Nanobody substitutions against a DbpA RNA binding domain

The target is a DbpA RNA binding domain-containing protein from unclassified Oleiphilus, possibly just one domain of it.

Target sequence: AKGDYPQADWVSIEVSGGKRDKVRPGDLLGALTAKGGLDGSDVGKIRIVPNASFVAVKADLARKALNMLNEGNIKGRKFRARKLK

Starting nanobody, numbered sequentially like the target: EVQLVESGGGLVQPGGSLRLSCTASGMISRISGMGWYRQAPGNQRELAATIYVFGTTEYADSVKGRFTISRDKNTVYLQMNSLKPEDTAVYYCHLRLFPASSPGNEYWGQGTQVTVSS

Predicted structure:
């Protein structure tokens, strides 16, 4: 390859709520980009399945993203968030 | 100020197709999500389809497989195939800008009528 290119690494965060919990992609975006949180450009693909949700975030912001999701409310409920390996 | 200009509604027979479009203009910051909500007479406004930043889509269960949402810059499109009488509603363009949690970053179009009838 031609020399090294800067590359933004993304990690996936699993949230313990999904479609059955009425979680929508906008809810995750809102929680992550709340005051003091991530910028919209730091959030990537979101996938909602029946019992869980997955959101990509820039790797160097994973700890902040986890704090925003774990300390915040989604749909007035608390859900657990964890980084996937 | 933000302006949303909708087009593409109309009258169509069951099984037909329509394509809605909506262009956002004005002071447009970064778009968080853009899409369509619909409201039939006597009902509350409900989601039809939304496309979020980075291309994630969300559809109402009642339209999955028949409607396809897409976005090109500040314009969102809704391809509506296999239309049914129960799809009859006013379709409202919806725009949300970042920060996505702020109520003041949400905008609505004037609405366009879609009527599916023999």
């Amino acid at each position: 390859a031609k020399g090294d290119y800067p590359q933004a690494d993304w990690v996936s965060i699993e949230v313990s709520g999904g479609k059955r919990d009425k979680v929508r992609p906008g809810d995750l975006l809102g929680a992550l980009t709340a005051k003091g949180g991530l910028d919209g450009s730091d959030v990537g693909k979101i996938r909602i399945v029946p019992n869980a949700s997955f959101v990509a975030v820039k790797a160097d912001l994973a700890r902040k993203a986890l704090n925003m999701l774990n300390e915040g409310n989604i749909k007035g409920r608390k859900f657990r968030a964890r980084k996937l390996k | 100020e933000v302006q949303l200009v909708e087009s593409g509604g109309g009258l169509v027979q069951p099984g037909g197709s329509l394509r809605l479009s909506c262009t956002a203009s004005g002071m447009i910051s970064r778009i968080s999500g853009m899409g369509w909500y619909r409201q039939a007479p006597g009902n509350q406004r409900e989601l039809a389809a939304t496309i979020y930043v980075f291309g994630t889509t969300e559809y109402a269960d009642s339209v999955k497989g028949r409607f396809t949402i897409s976005r090109d810059k500040n314009t969102v499109y809704l391809q509506m195939n296999s239309l049914k009488p129960e799809d009859t509603a006013v379709y409202y363009c919806h725009l949300r800008l970042f920060p996505a949690s702020s109520p003041g970053n949400e905008y609505w179009g004037q609405g366009t009528q879609v009527t599916v009838s023999s």

Every structure and binding outcome here comes from computation, not experiment.

1. Q: What does changing the binder's phenylalanine 54 to asparagine in CDR2 do? A: Predicted binding stays about the same. The starting design has no reliable placement on the target. Asn54 hydrogen-bonds to the backbone of target Gly44, but this brings no clear gain, and the start remains the running best.

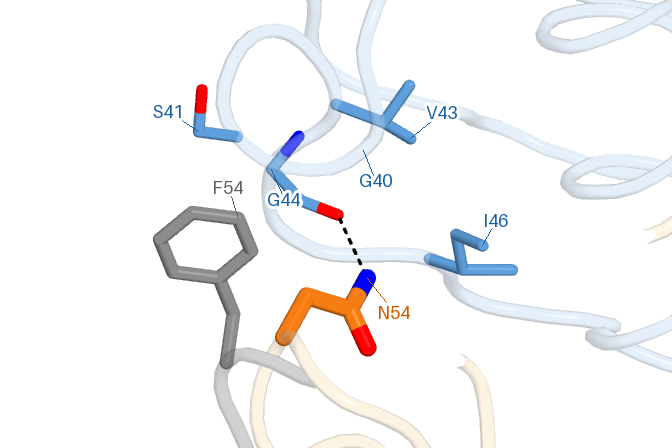
Phenylalanine 54 to asparagine with target Val43, Gly44 and Ile46; close-ups show old side chains in gray, new ones in orange and target residues in blue. These views use one predicted model apiece and draw its polar contacts as dashes; the text goes by what most predictions agree on, which may be fewer bonds.

2. Q: How does valine 53 to threonine, also in CDR2, fare? A: It is predicted to bind better and becomes the running best. Where the pose was uncertain, Thr53 now rests against Leu29 in a target helix. Threonine keeps valine's branched shape and adds a hydroxyl, though this contact does not explain why that helps.

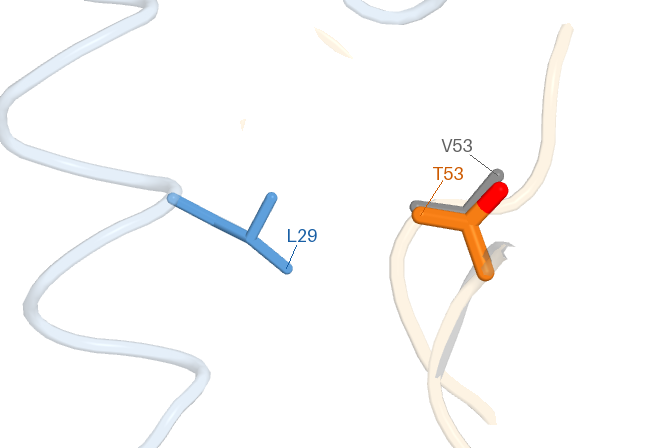
Valine 53 to threonine with target Leu29.

3. Q: What about alanine 100 to asparagine with serine 101 to methionine in CDR3? A: The pair is predicted to bind worse and is dropped. Ala100 lay against target Leu29, its backbone hydrogen-bonding to Thr33, while Ser101 met target Gly30 and Ala34. The variant cannot be placed reliably, and either substitution could be responsible.

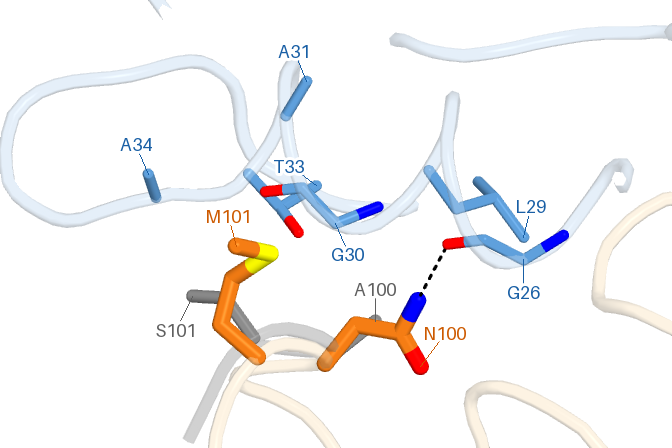
Alanine 100 to asparagine and serine 101 to methionine with target Leu29, Gly30, Thr33 and Ala34.

4. Q: What follows from phenylalanine 54 to glycine with alanine 100 to proline? A: The model predicts better binding, and both enter the running best. Phe54 covered target Val43, Gly44 and Lys45, which Gly54 only grazes. Pro100 trades alanine's contacts for target Gly30, which binder Ser101 leaves, and binder Glu58 reaches target Pro25. Glycine may free CDR2 and proline may stiffen CDR3, but their contributions cannot be separated.

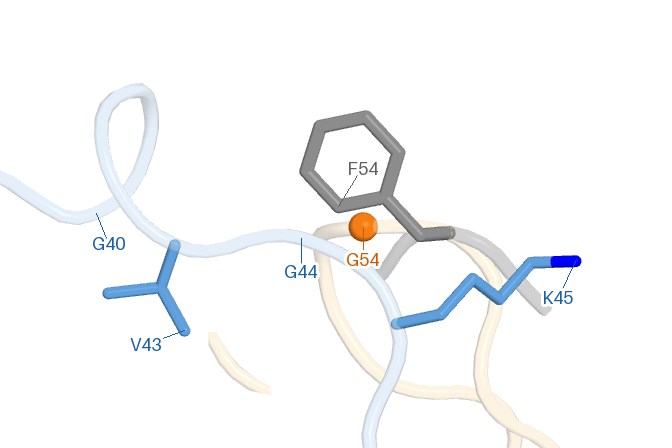
Phenylalanine 54 to glycine with target Val43, Gly44 and Lys45.

5. Q: How does arginine 30 to tyrosine in CDR1 compare? A: It is predicted to bind far worse and is discarded. Arg30 formed a salt bridge with target Asp39, and the variant has no dependable pose. The rigid ring may suit this spot poorly, so the lost bridge need not be the cause.

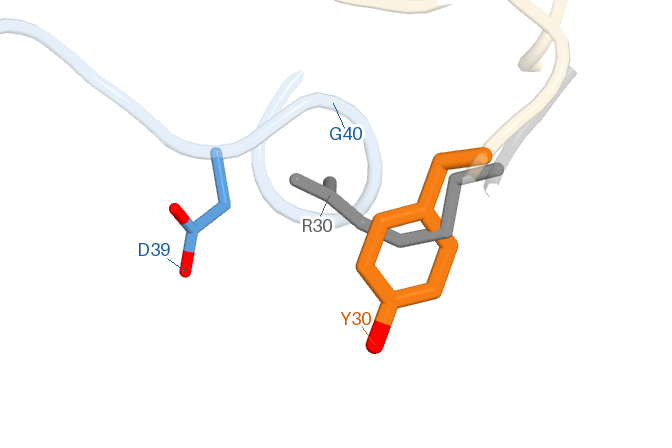
Arginine 30 to tyrosine with target Asp39 and Gly40.

6. Q: What happens with tyrosine 52 to leucine and threonine 56 to glutamine in CDR2? A: Far worse binding is predicted, so neither is kept. Tyr52 lay across target Pro25, Gly26 and Leu29. Thr56 touched target Pro25 and Ile46 and hydrogen-bonded to the Ile46 backbone, bridging a helix and a strand. With both replaced, the pose becomes uncertain.

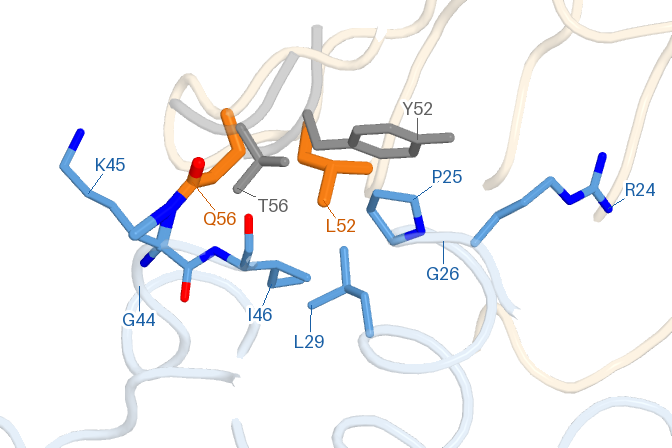
Tyrosine 52 to leucine and threonine 56 to glutamine with target Pro25, Gly26, Leu29 and Ile46.

7. Q: And tyrosine 52 to histidine with threonine 56 to glycine? A: This variant is predicted to bind far worse than the running best, which stands. No trustworthy pose emerges. Histidine offers target Pro25 a smaller, more polar ring, and glycine has no side chain to meet Ile46; either might matter.

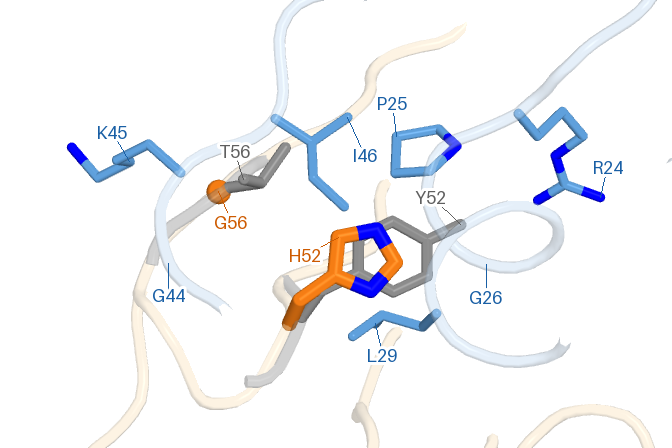
Tyrosine 52 to histidine and threonine 56 to glycine, laid onto the earlier pose, with target Pro25, Gly26 and Ile46.

8. Q: What does tyrosine 52 to leucine do alone? A: Predicted binding is far worse, and Tyr52 stays. Leu52 still reaches target Pro25 and Leu29 but loses Gly26. A flat ring probably covers the proline and the exposed glycine backbone better than a branched side chain can.

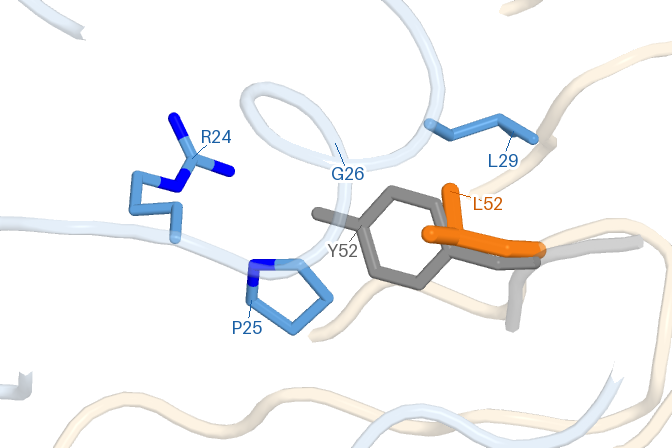
Tyrosine 52 to leucine with target Pro25, Gly26 and Leu29.

9. Q: How about tyrosine 52 to arginine with proline 99 to alanine in CDR3? A: The pair is expected to bind far worse and is set aside. Its placement is unresolved. Pro99 only brushed target Thr33, though it may shape the loop, while arginine brings a charge to the nonpolar patch Tyr52 covered. Neither effect is isolated.

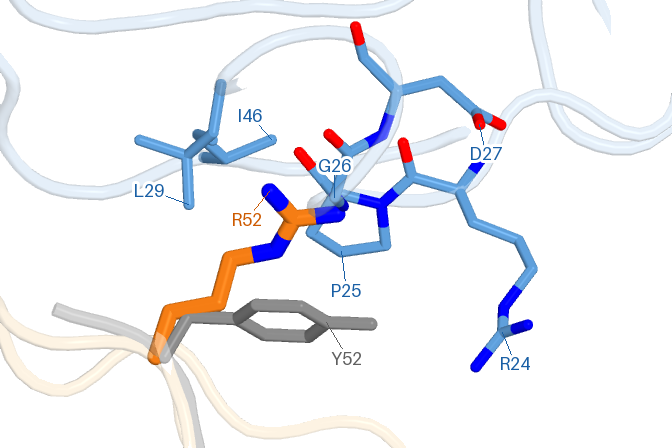
Tyrosine 52 to arginine, laid onto the earlier pose, with target Pro25, Gly26 and Leu29.

10. Q: What comes of arginine 30 to lysine with proline 100 to leucine? A: Predicted binding hardly changes, and the running best is retained. Lys30 keeps the salt bridge to target Asp39, and Leu100 touches target Leu29 as well as Gly30. Together, these substitutions preserve positive charge and nonpolar contact, which may explain the tolerance.

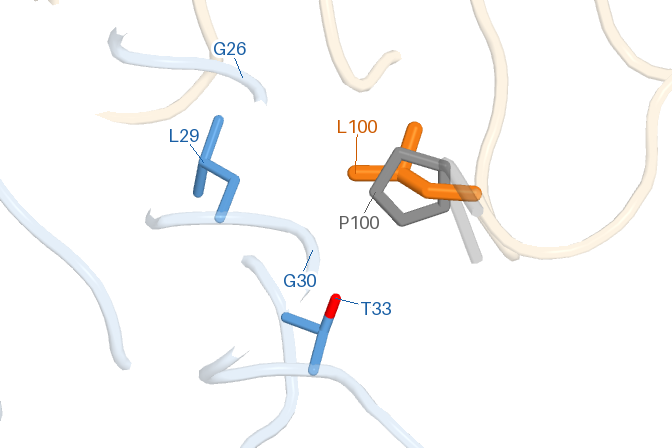
Proline 100 to leucine with target Leu29 and Gly30.

11. Q: How do threonine 56 to phenylalanine and, in CDR3, phenylalanine 98 to methionine fare? A: They are predicted to bind far worse and are not kept. The model finds no convincing pose. Phenylalanine lacks the hydroxyl Thr56 can offer target Ile46, and methionine removes the ring that lay against target Thr33 and Gly40. Either could contribute.

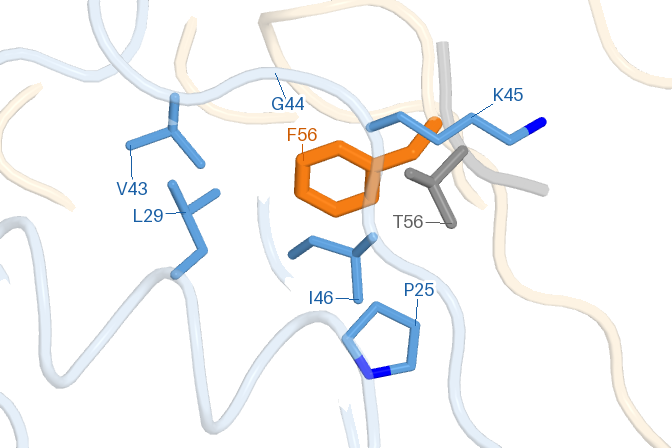
Threonine 56 to phenylalanine with target Pro25 and Ile46.

12. Q: What is the effect of serine 32 to alanine in CDR1? A: The design is predicted to bind better and becomes the running best. Both residues only skim target Leu29, so the contacts do not explain the gain. Shedding a hydroxyl beside a nonpolar side chain is one possible reason.

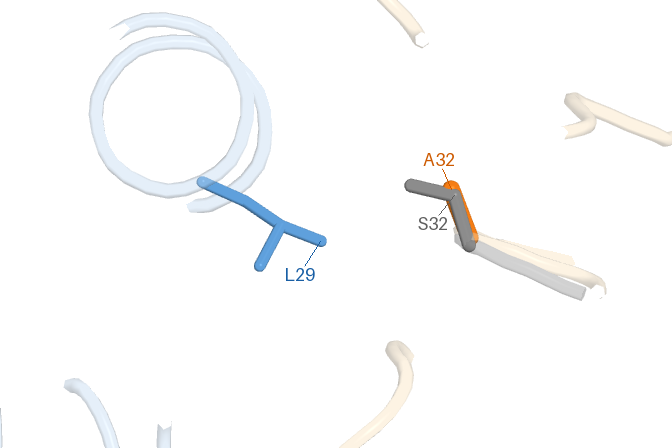
Serine 32 to alanine with target Leu29.

13. Q: What about phenylalanine 98 to leucine? A: Worse binding is predicted, so Phe98 remains. In the running best its ring spans target Leu29, Thr33 and Gly40. Leu98 holds Leu29 and Thr33 but misses Gly40, suggesting that the ring's reach matters.

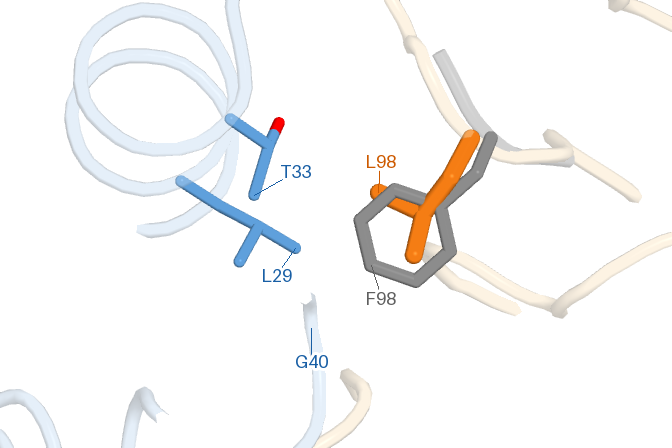
Phenylalanine 98 to leucine with target Leu29, Thr33 and Gly40.

14. Q: How does tyrosine 52 to leucine fare with Ala32 in place? A: It is again predicted to bind far worse and is dropped. Tyr52 here covers target Pro25 and Gly26, whereas Leu52 meets Pro25 and Leu29. Binder Thr53 gains target Gly40, which apparently does not make up for losing the ring over Gly26.

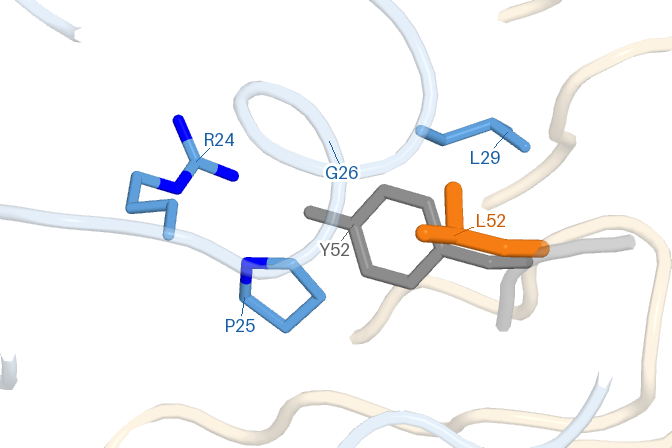
Tyrosine 52 to leucine with target Pro25, Gly26 and Leu29.

15. Q: What results from threonine 56 to leucine with glutamate 58 to phenylalanine in CDR2? A: The prediction is far worse binding, and the running best holds. Glu58 lay against target Pro25 and the loop residue Arg24, forming a salt bridge with the arginine. The new side chains can supply neither that bridge nor a hydrogen bond to target Ile46, and the pose is indeterminate.

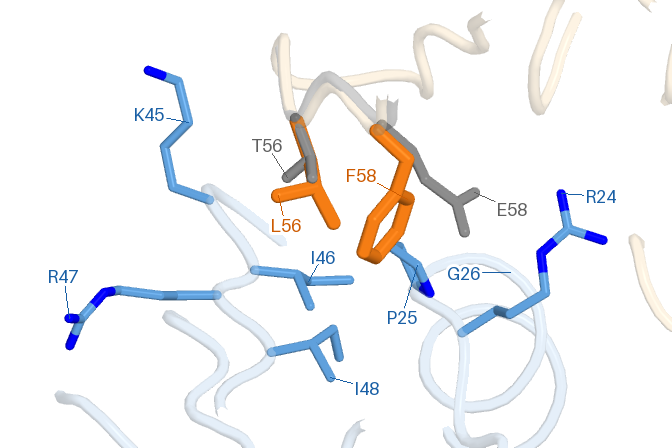
Threonine 56 to leucine and glutamate 58 to phenylalanine, laid onto the earlier pose, with target Arg24, Pro25 and Ile46.

16. Q: What does threonine 56 to leucine do by itself? A: It too is predicted to bind far worse and is discarded. Even with Glu58 intact, the binder has no reliable placement. The site between target Pro25 and Ile46 seems to need a compact side chain that both fills space and hydrogen-bonds.

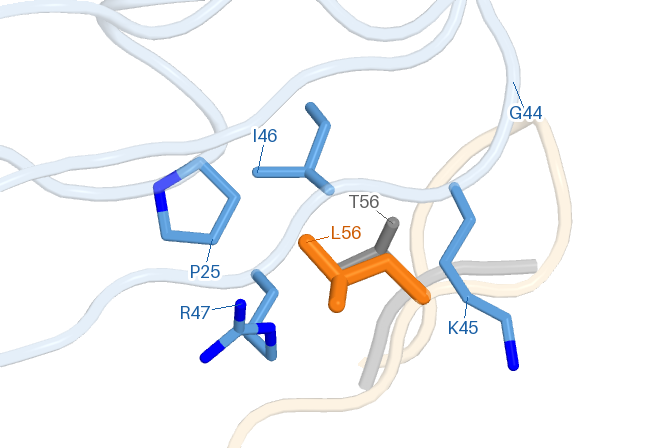
Threonine 56 to leucine with target Pro25 and Ile46.

17. Q: What about alanine 32 to threonine with glycine 55 to aspartate in CDR2? A: Predicted binding is far worse, so neither carries forward. As before, position 32 grazes target Leu29 and position 55 grazes target Lys45, with no salt bridge forming. Binder Phe98 loses target Leu29 and gains Asp39. That shift may be costly, but it cannot be assigned to either substitution.

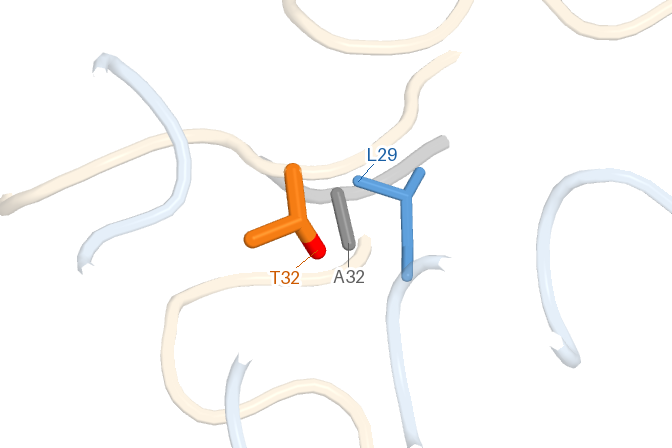
Alanine 32 to threonine with target Leu29.

18. Q: How do isoleucine 28 to threonine and arginine 30 to lysine, both in CDR1, compare? A: This step is predicted to bind better, and both join the running best. Position 28 has no lasting target contact before or after, and Lys30 has none either, giving up the salt bridge to target Asp39. The contacts do not explain the gain, but the bridge appears dispensable.

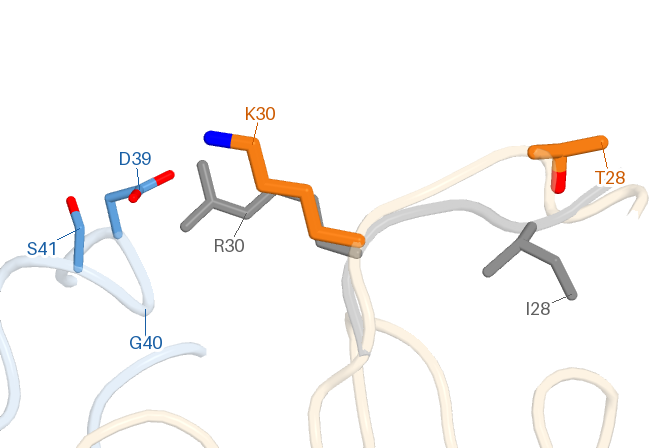
Isoleucine 28 to threonine and arginine 30 to lysine with target Asp39, Gly40 and Ser41.

The overall best is the design from step 18, carrying Thr28, Lys30, Ala32, Thr53, Gly54 and Pro100. It is predicted to bind far better than the start, with moderate confidence in its interface.

Final sequence: EVQLVESGGGLVQPGGSLRLSCTASGMTSKIAGMGWYRQAPGNQRELAATIYTGGTTEYADSVKGRFTISRDKNTVYLQMNSLKPEDTAVYYCHLRLFPPSSPGNEYWGQGTQVTVSS

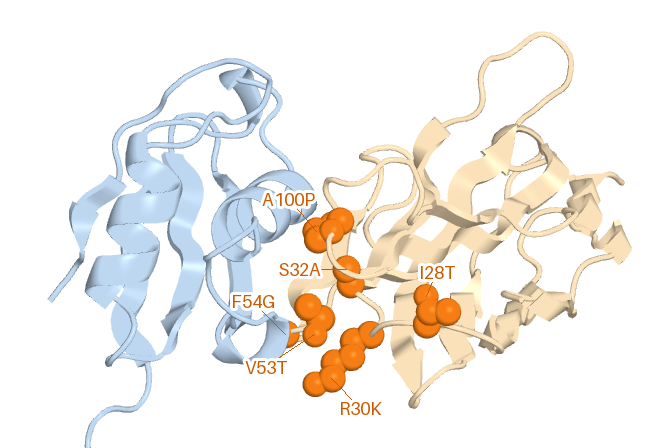
The final complex, with the target pale blue, the binder pale orange and side chains that differ from the start as orange spheres.

What does this target want from a binder? The predictions favor aromatic rings over its helical surface, with binder Tyr52 on target Pro25 and Gly26, and binder Phe98 across target Leu29, Thr33 and Gly40. They also favor the compact, polar binder Thr56 at the target Ile46 backbone. Binder Thr53 meets target Leu29, binder Pro100 meets target Gly30, and alanine is preferred to serine at binder position 32.

Polar partners complete the modelled interface. Binder Glu58 forms a salt bridge with target Arg24, which also hydrogen-bonds to framework Tyr37. Framework Asp61 pairs with target Lys19, although binder Lys64 puts a like charge nearby. None of these binder positions was varied alone, so their importance is uncertain.

The predictions argue against leucine at binder positions 52, 56 and 98, and against tyrosine at 30. Every variant lacking Tyr52 or Thr56 is predicted to bind far worse, whereas the ring at 54 and the salt bridge to target Asp39 are both absent from the best design.